# Side-chain substitutions in a minibinder against a Bacillus cereus group DUF5634 family protein

Target, the DUF5634 family protein (possibly one domain of it): MTTGIFFRMSVIRNDLDRFTQAMKERYNCRVVTYISESIDGESVHMGYSVSNSAGVFQVLMPYEKNERKEYAVVDNTWSVNHIQTGEVTDGYKTLGQAMEYISSKDVK

Starting binder, 72 residues: PSEKEIFREIMFRVLQEEPEILRKLQSIESFDGGMEALRDIGKKYGLNGLSSEDIEDVLFDVQPMLMANPNN

This is the structural model for those sequences.
């Protein structure tokens, strides 16, 4: 169910490196990249790709995309997909909660 | 709820329902500019106790929405 106004997606190029560095420092992860779009029909997922000693995790929030390439948030929660195992966990109400889960998998 | 939780809820709501605010935030070209803009919105809603970490966490939460461009 759509929770807001559809909007168009783009990438803020000029400071993406600063964003990813801030995320690395805040959440103590080794690599952060932005996932701008993953399309299957009218559904897309956007968020981040994060890695640590346990592998690569995709942290995603679901969006709807309309015919004008505008997006609306479908569900205001994050999911985590662990690429190496294919395990998916969801229901994280904040990015921080998802990142705490990911950090719990790291070997320190 | 904490000020951070209230702020997160406010930000998701206003970015979905107030296109003028979304467009203003989307025009910001720096991370630090985004932080200041979010702090200003928090103050508008009476949330004066947000730490820089609180603002950062909410910025990361809403960043995918801020990267959208309604005009190409």
């Amino acid at each position: 169910m759509t929770t807001g106004i559809f909007f168009r997606m783009s990438v803020i190029r000029n400071d993406l490196d600063r964003f990813t560095q801030a995320m690395k420092e805040r959440y103590n992860c080794r690599v952060v990249t932005y996932i701008s779009e993953s399309i299957d029909g009218e559904s897309v997922h956007m968020g981040y790709s994060v890695s640590n000693s346990a592998g690569v995790f995709q942290v995603l929030m679901p969006y709807e995309k309309n015919e004008r390439k505008e997006y609306a948030v479908v569900d205001n929660t994050w999911s985590v997909n662990h690429i190496q195992t294919g395990e998916v966990t969801d229901g994280y109400k904040t990015l921080g909660q998802a990142m705490e889960y990911i950090s719990s998998k790291d070997v320190k | 709820p904490s000020e951070k939780e209230i702020f997160r809820e406010i930000m998701f709501r206003v970015l979905q329902e107030e296109p003028e605010i979304l467009r203003k935030l989307q025009s910001i070209e720096s991370f630090d500019g985004g932080m200041e803009a979010l702090r200003d919105i928090g103050k508008k809603y009476g949330l004066n106790g947000l730490s820089s970490e609180d603002i950062e966490d909410v910025l990361f939460d809403v960043q995918p929405m801020l990267m959208a461009n309604p005009n190409n």

The site combines a helical face (target F19, A22, M23 and Y27, flanked by R18 and R26) with strands carrying target M46, Y48, M61, V73 and W78. The binder engages it mainly through helix 4, helped by helices 1 and 3. All structures and outcomes here are computed rather than measured. Substitutions are always in the binder.

## Round 1: E56→Q, D61→P

This pair is predicted to be strongly deleterious, and yields no reliable pose. In helix 4, binder E56 only grazes the target, but D61 hydrogen-bonds to target W78 and the L95 backbone. Proline removes that carboxylate and may also distort the helix.

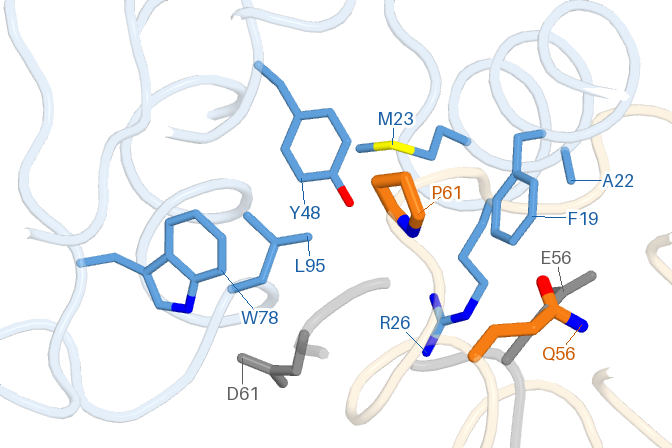
D61→P and E56→Q are overlaid on the earlier pose near target R26, W78 and L95, with old side chains gray, new ones orange and target residues blue. These views use one predicted model apiece and draw its polar contacts as dashes; a bond that most other predictions lack is treated as absent in the text.

## Round 2: Q16→N, E53→R, D61→E

The variant comes out ahead in the prediction and becomes the running best. Binder E61 keeps aspartate's hydrogen bonds and, being one methylene longer, also packs against target W78, T94 and L95. In helix 1, N16 adds hydrogen bonds to the target backbone at I5 and V73. Binder R53 rests against target R26 despite their like charges. Any of the three could contribute.

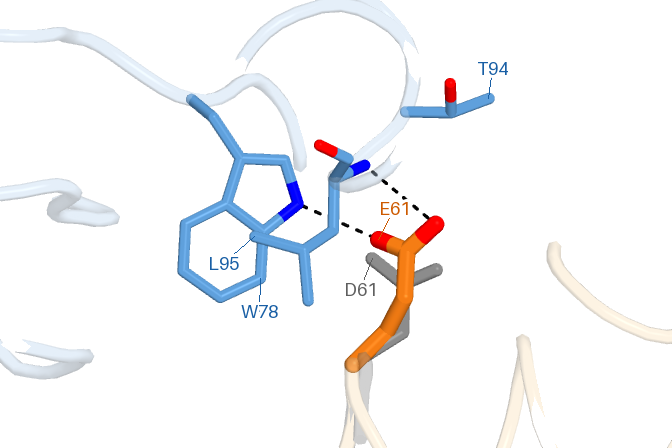
D61→E is shown with target W78, T94 and L95.

## Round 3: F31→A, E61→K, A68→V

These score far below the running best, with no dependable pose. Alanine removes the helix 3 ring that lies against target R18, F19 and A22. Lysine puts a positive charge where a carboxylate accepts hydrogen bonds, and valine adds bulk beside target M9.

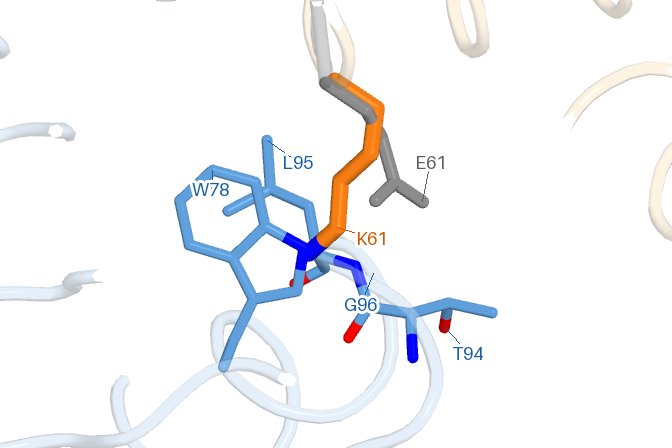
E61→K is overlaid on the earlier pose near target W78, T94 and L95.

## Round 4: R8→S, E17→L, Q63→I

The combination is computed to be unfavorable. Binder R8 hydrogen-bonds to the target backbone at N76 and K93, which serine seems too short to do. L17 makes no lasting contact, while I63 still meets target F19. The pose shifts, and binder E61 loses its bond to target W78.

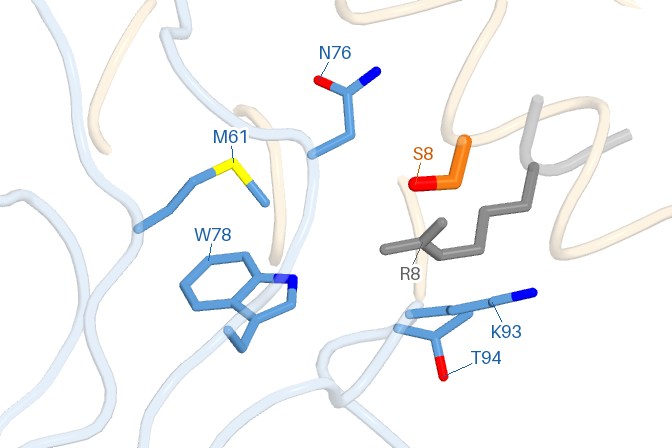
R8→S is shown with target N76, K93 and T94.

## Round 5: E56→D, E61→V, P64→I

This set falls far behind in the prediction and cannot be placed reliably. Valine cannot reproduce the side-chain hydrogen bonds of binder E61, and isoleucine may crowd the spot where P64 meets target Y48.

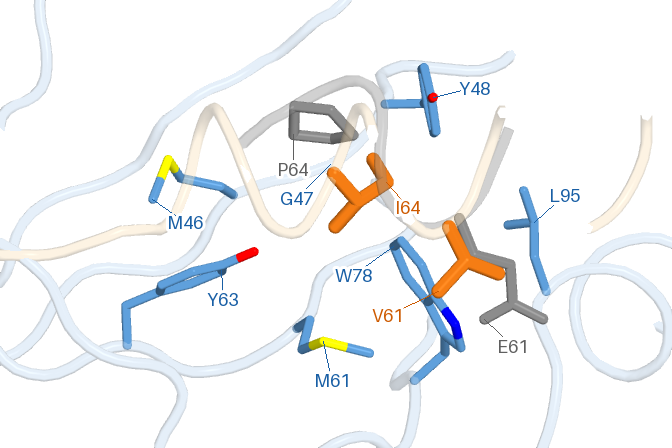
P64→I and E61→V are overlaid on the earlier pose near target M46, Y48 and W78.

## Round 6: R53→W, E61→L, N69→H

The predicted effect is strongly deleterious, leaving the pose uncertain. Leucine offers the carbon bulk of binder E61 without an acceptor for target W78. The other substitutions alter residues touching target R26 and S10, so the cause is not isolated.

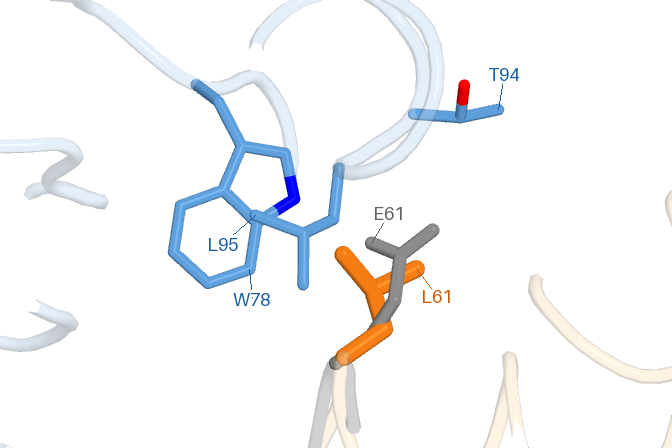
E61→L is overlaid on the earlier pose near target W78, T94 and L95.

## Round 7: F12→W, E17→F, N72→L

Together these are predicted to be neutral, and are not kept. Binder W12 retains target M61 and N76 and reaches V73, F17 touches target G4, and L72 stays uninvolved. The added packing may be offset by lost hydrogen bonds, from binder R8 to target N76 and from binder E61 to target W78.

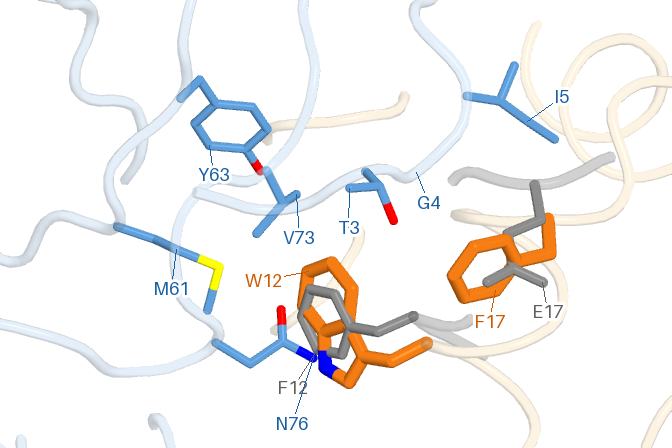
F12→W and E17→F are shown with target G4, M61, V73 and N76.

## Round 8: S27→M, E29→D, F31→H

This trio scores above the running best and replaces it. Binder H31 packs only against target F19, a smaller footprint than phenylalanine's. D29 brushes target D15, and M27 has no regular partner. The benefit may come from a shifted pose, in which binder N16 and P19 engage target R68 and binder R8 packs against target N76.

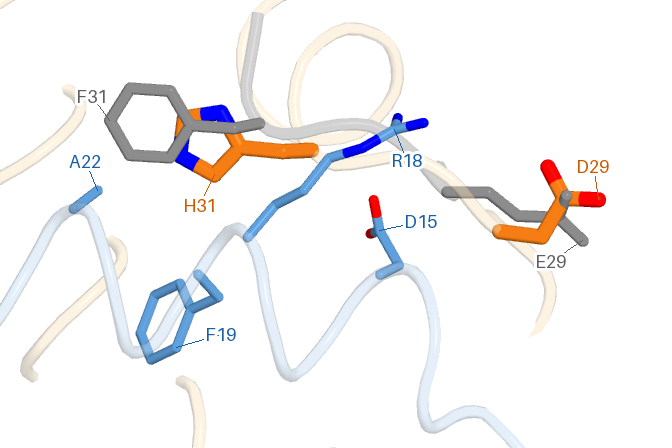
F31→H and E29→D are shown with target D15, R18, F19 and A22.

## Round 9: E56→D, E61→Q, P64→I

The result is computed to be highly unfavorable, with no trustworthy pose. Glutamine has glutamate's shape without its charge, but the other two substitutions repeat round 5, so this is no clean test of charge. Replacing the compact binder P64, now against target M46, G47 and Y48, could matter as much.

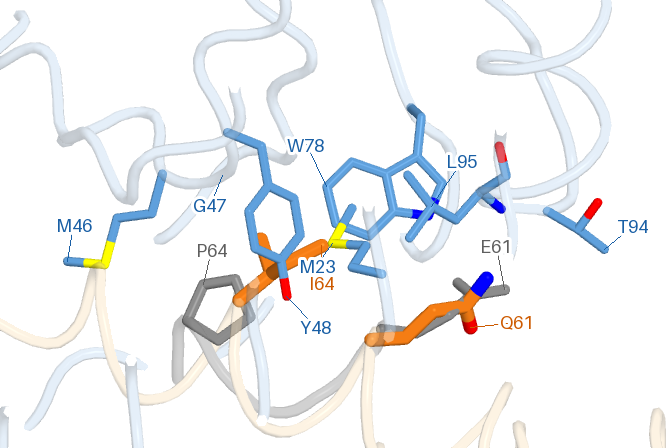
P64→I and E61→Q are overlaid on the earlier pose near target M46, Y48 and W78.

## Round 10: E61→W, Q63→W

The double tryptophan scores far below the running best, and its placement is unresolved. It removes the carboxylate facing target W78 and adds a large ring beside target F19, plausibly overfilling the space under helix 4.

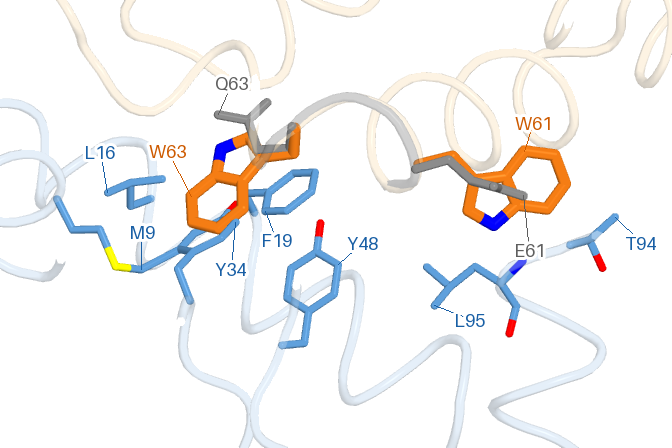
E61→W and Q63→W are overlaid on the earlier pose near target F19, Y48 and L95.

## Round 11: R8→K, N16→K, N69→R

These come out far behind in the prediction, in a shifted pose. Binder K8 keeps the bond to target K93 but loses N76, and K16 leaves target R68 and V73 for G4 and I5. Binder R69 gives up target E70 and Y71, bonding to S10 and lying near target R13, where like charges may repel.

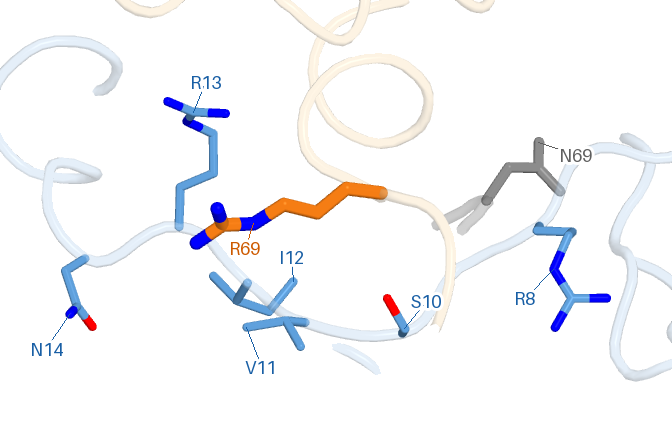
N69→R is shown near target S10 and R13, with the old binder overlaid on the new pose.

## Round 12: K24→S, E61→D

This pair is predicted to be deleterious. Binder D61 retains both hydrogen bonds but loses the packing against target W78, T94 and L95. Position 24 makes no lasting contact either way, so the shorter acid is the likelier cause, consistent with round 2.

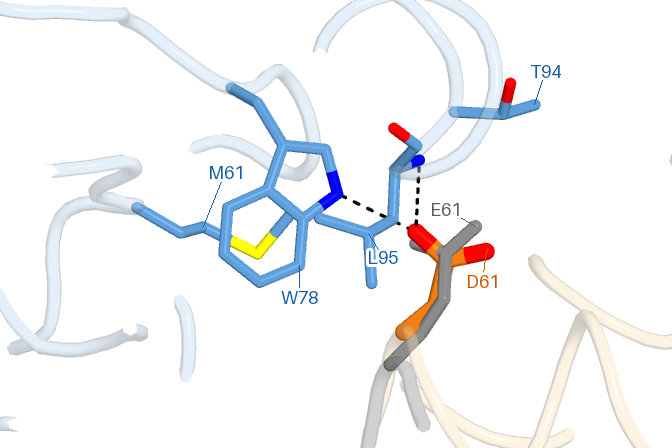
E61→D is shown with target W78, T94 and L95.

## Round 13: F12→Y, D29→H, Q63→E

The variant scores far below the running best and has no credible pose. Binder E63 would put a charge against target F19, and Y12 a hydroxyl near target M61 and V73. Either could be costly to bury, whereas position 29 is peripheral.

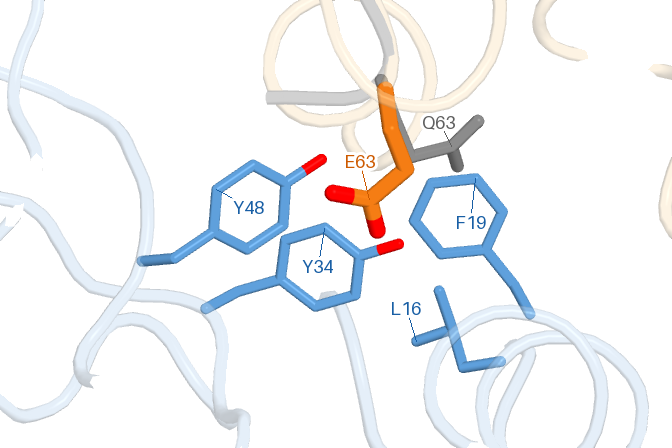
Q63→E is overlaid on the earlier pose near target L16, F19, Y34 and Y48.

## Round 14: A37→G, P70→A

These are computed to be favorable, and both join the running best. Neither position holds a target contact before or after. Elsewhere, binder E56 gains a salt bridge to target R26, and binder K4 no longer sits near that positive charge. This may help, but the contacts do not explain how the substitutions bring it about.

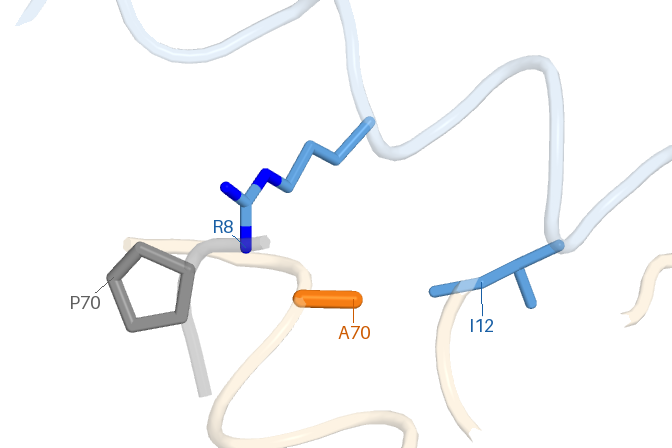
P70→A is shown with target R8 and I12.

## Round 15: D29→K, F60→L, N69→E

The prediction puts this set far behind. Binder L60 keeps target F19, A22 and M23 but loses R26 and Y27, suggesting that leucine underfills the patch. E69 loses target E70 and Y71, while K29 remains marginal. Binder N16 and P19 also let go of target R68.

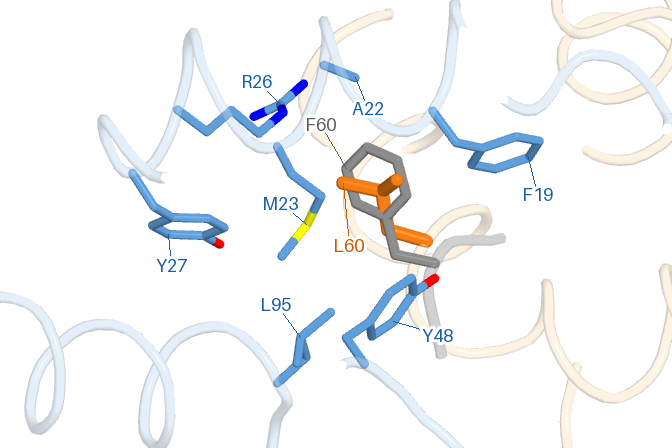
F60→L is shown with target F19, A22, M23, R26 and Y27.

## Round 16: E17→A, Q63→F, N69→W

The combination is predicted to be strongly deleterious. Binder F63 extends its packing from target F19 to L16 and T33, but W69 loses asparagine's hydrogen bond to the target Y71 backbone. Contacts from binder positions 16, 17 and 19 to target R68 also disappear. The extra aromatic surface apparently does not compensate.

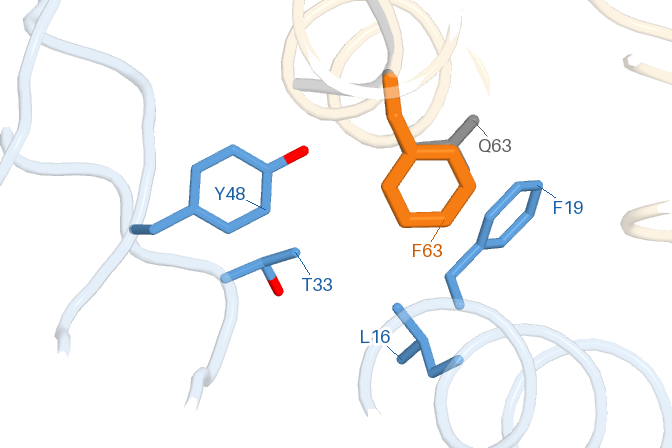
Q63→F is shown with target L16, F19, T33 and Y48.

## The resulting design and what the target wants

The overall best is the round 14 design, which scores far above the start. It carries Q16→N, S27→M, E29→D, F31→H, A37→G, E53→R, D61→E and P70→A.

Final sequence: PSEKEIFREIMFRVLNEEPEILRKLQMIDSHDGGMEGLRDIGKKYGLNGLSSRDIEDVLFEVQPMLMANANN

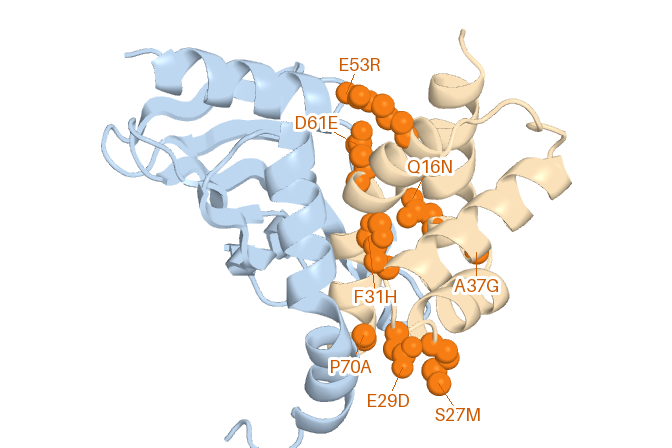
The final complex has the target in pale blue, the binder in pale orange and side chains that differ from the start as orange spheres.

Because substitutions always come in groups, preferences at single positions are inferences. The predictions favor an interface centered on helix 4, most consistently with glutamate at binder position 61, where it both hydrogen-bonds and packs around target W78 and L95. Aspartate keeps a pose, while every variant lacking an acid there loses it.

Nearby, they favor aromatic F60 spanning target F19 to Y27, compact P64 against target Y48, and acidic E56 and D57 facing target R26. Modest, neutral amides suit binder positions 63 and 69, since every set that puts charge or bulk there falls behind.

On helix 1, the predictions favor R8 and N16 for bonding to the target backbone, with an aromatic at 12 over target M61 and V73. On helix 3, histidine serves at 31 beside target F19. They argue against shortening binder R8 or F60, and against trading hydrogen bonds to the target backbone for extra hydrophobic bulk.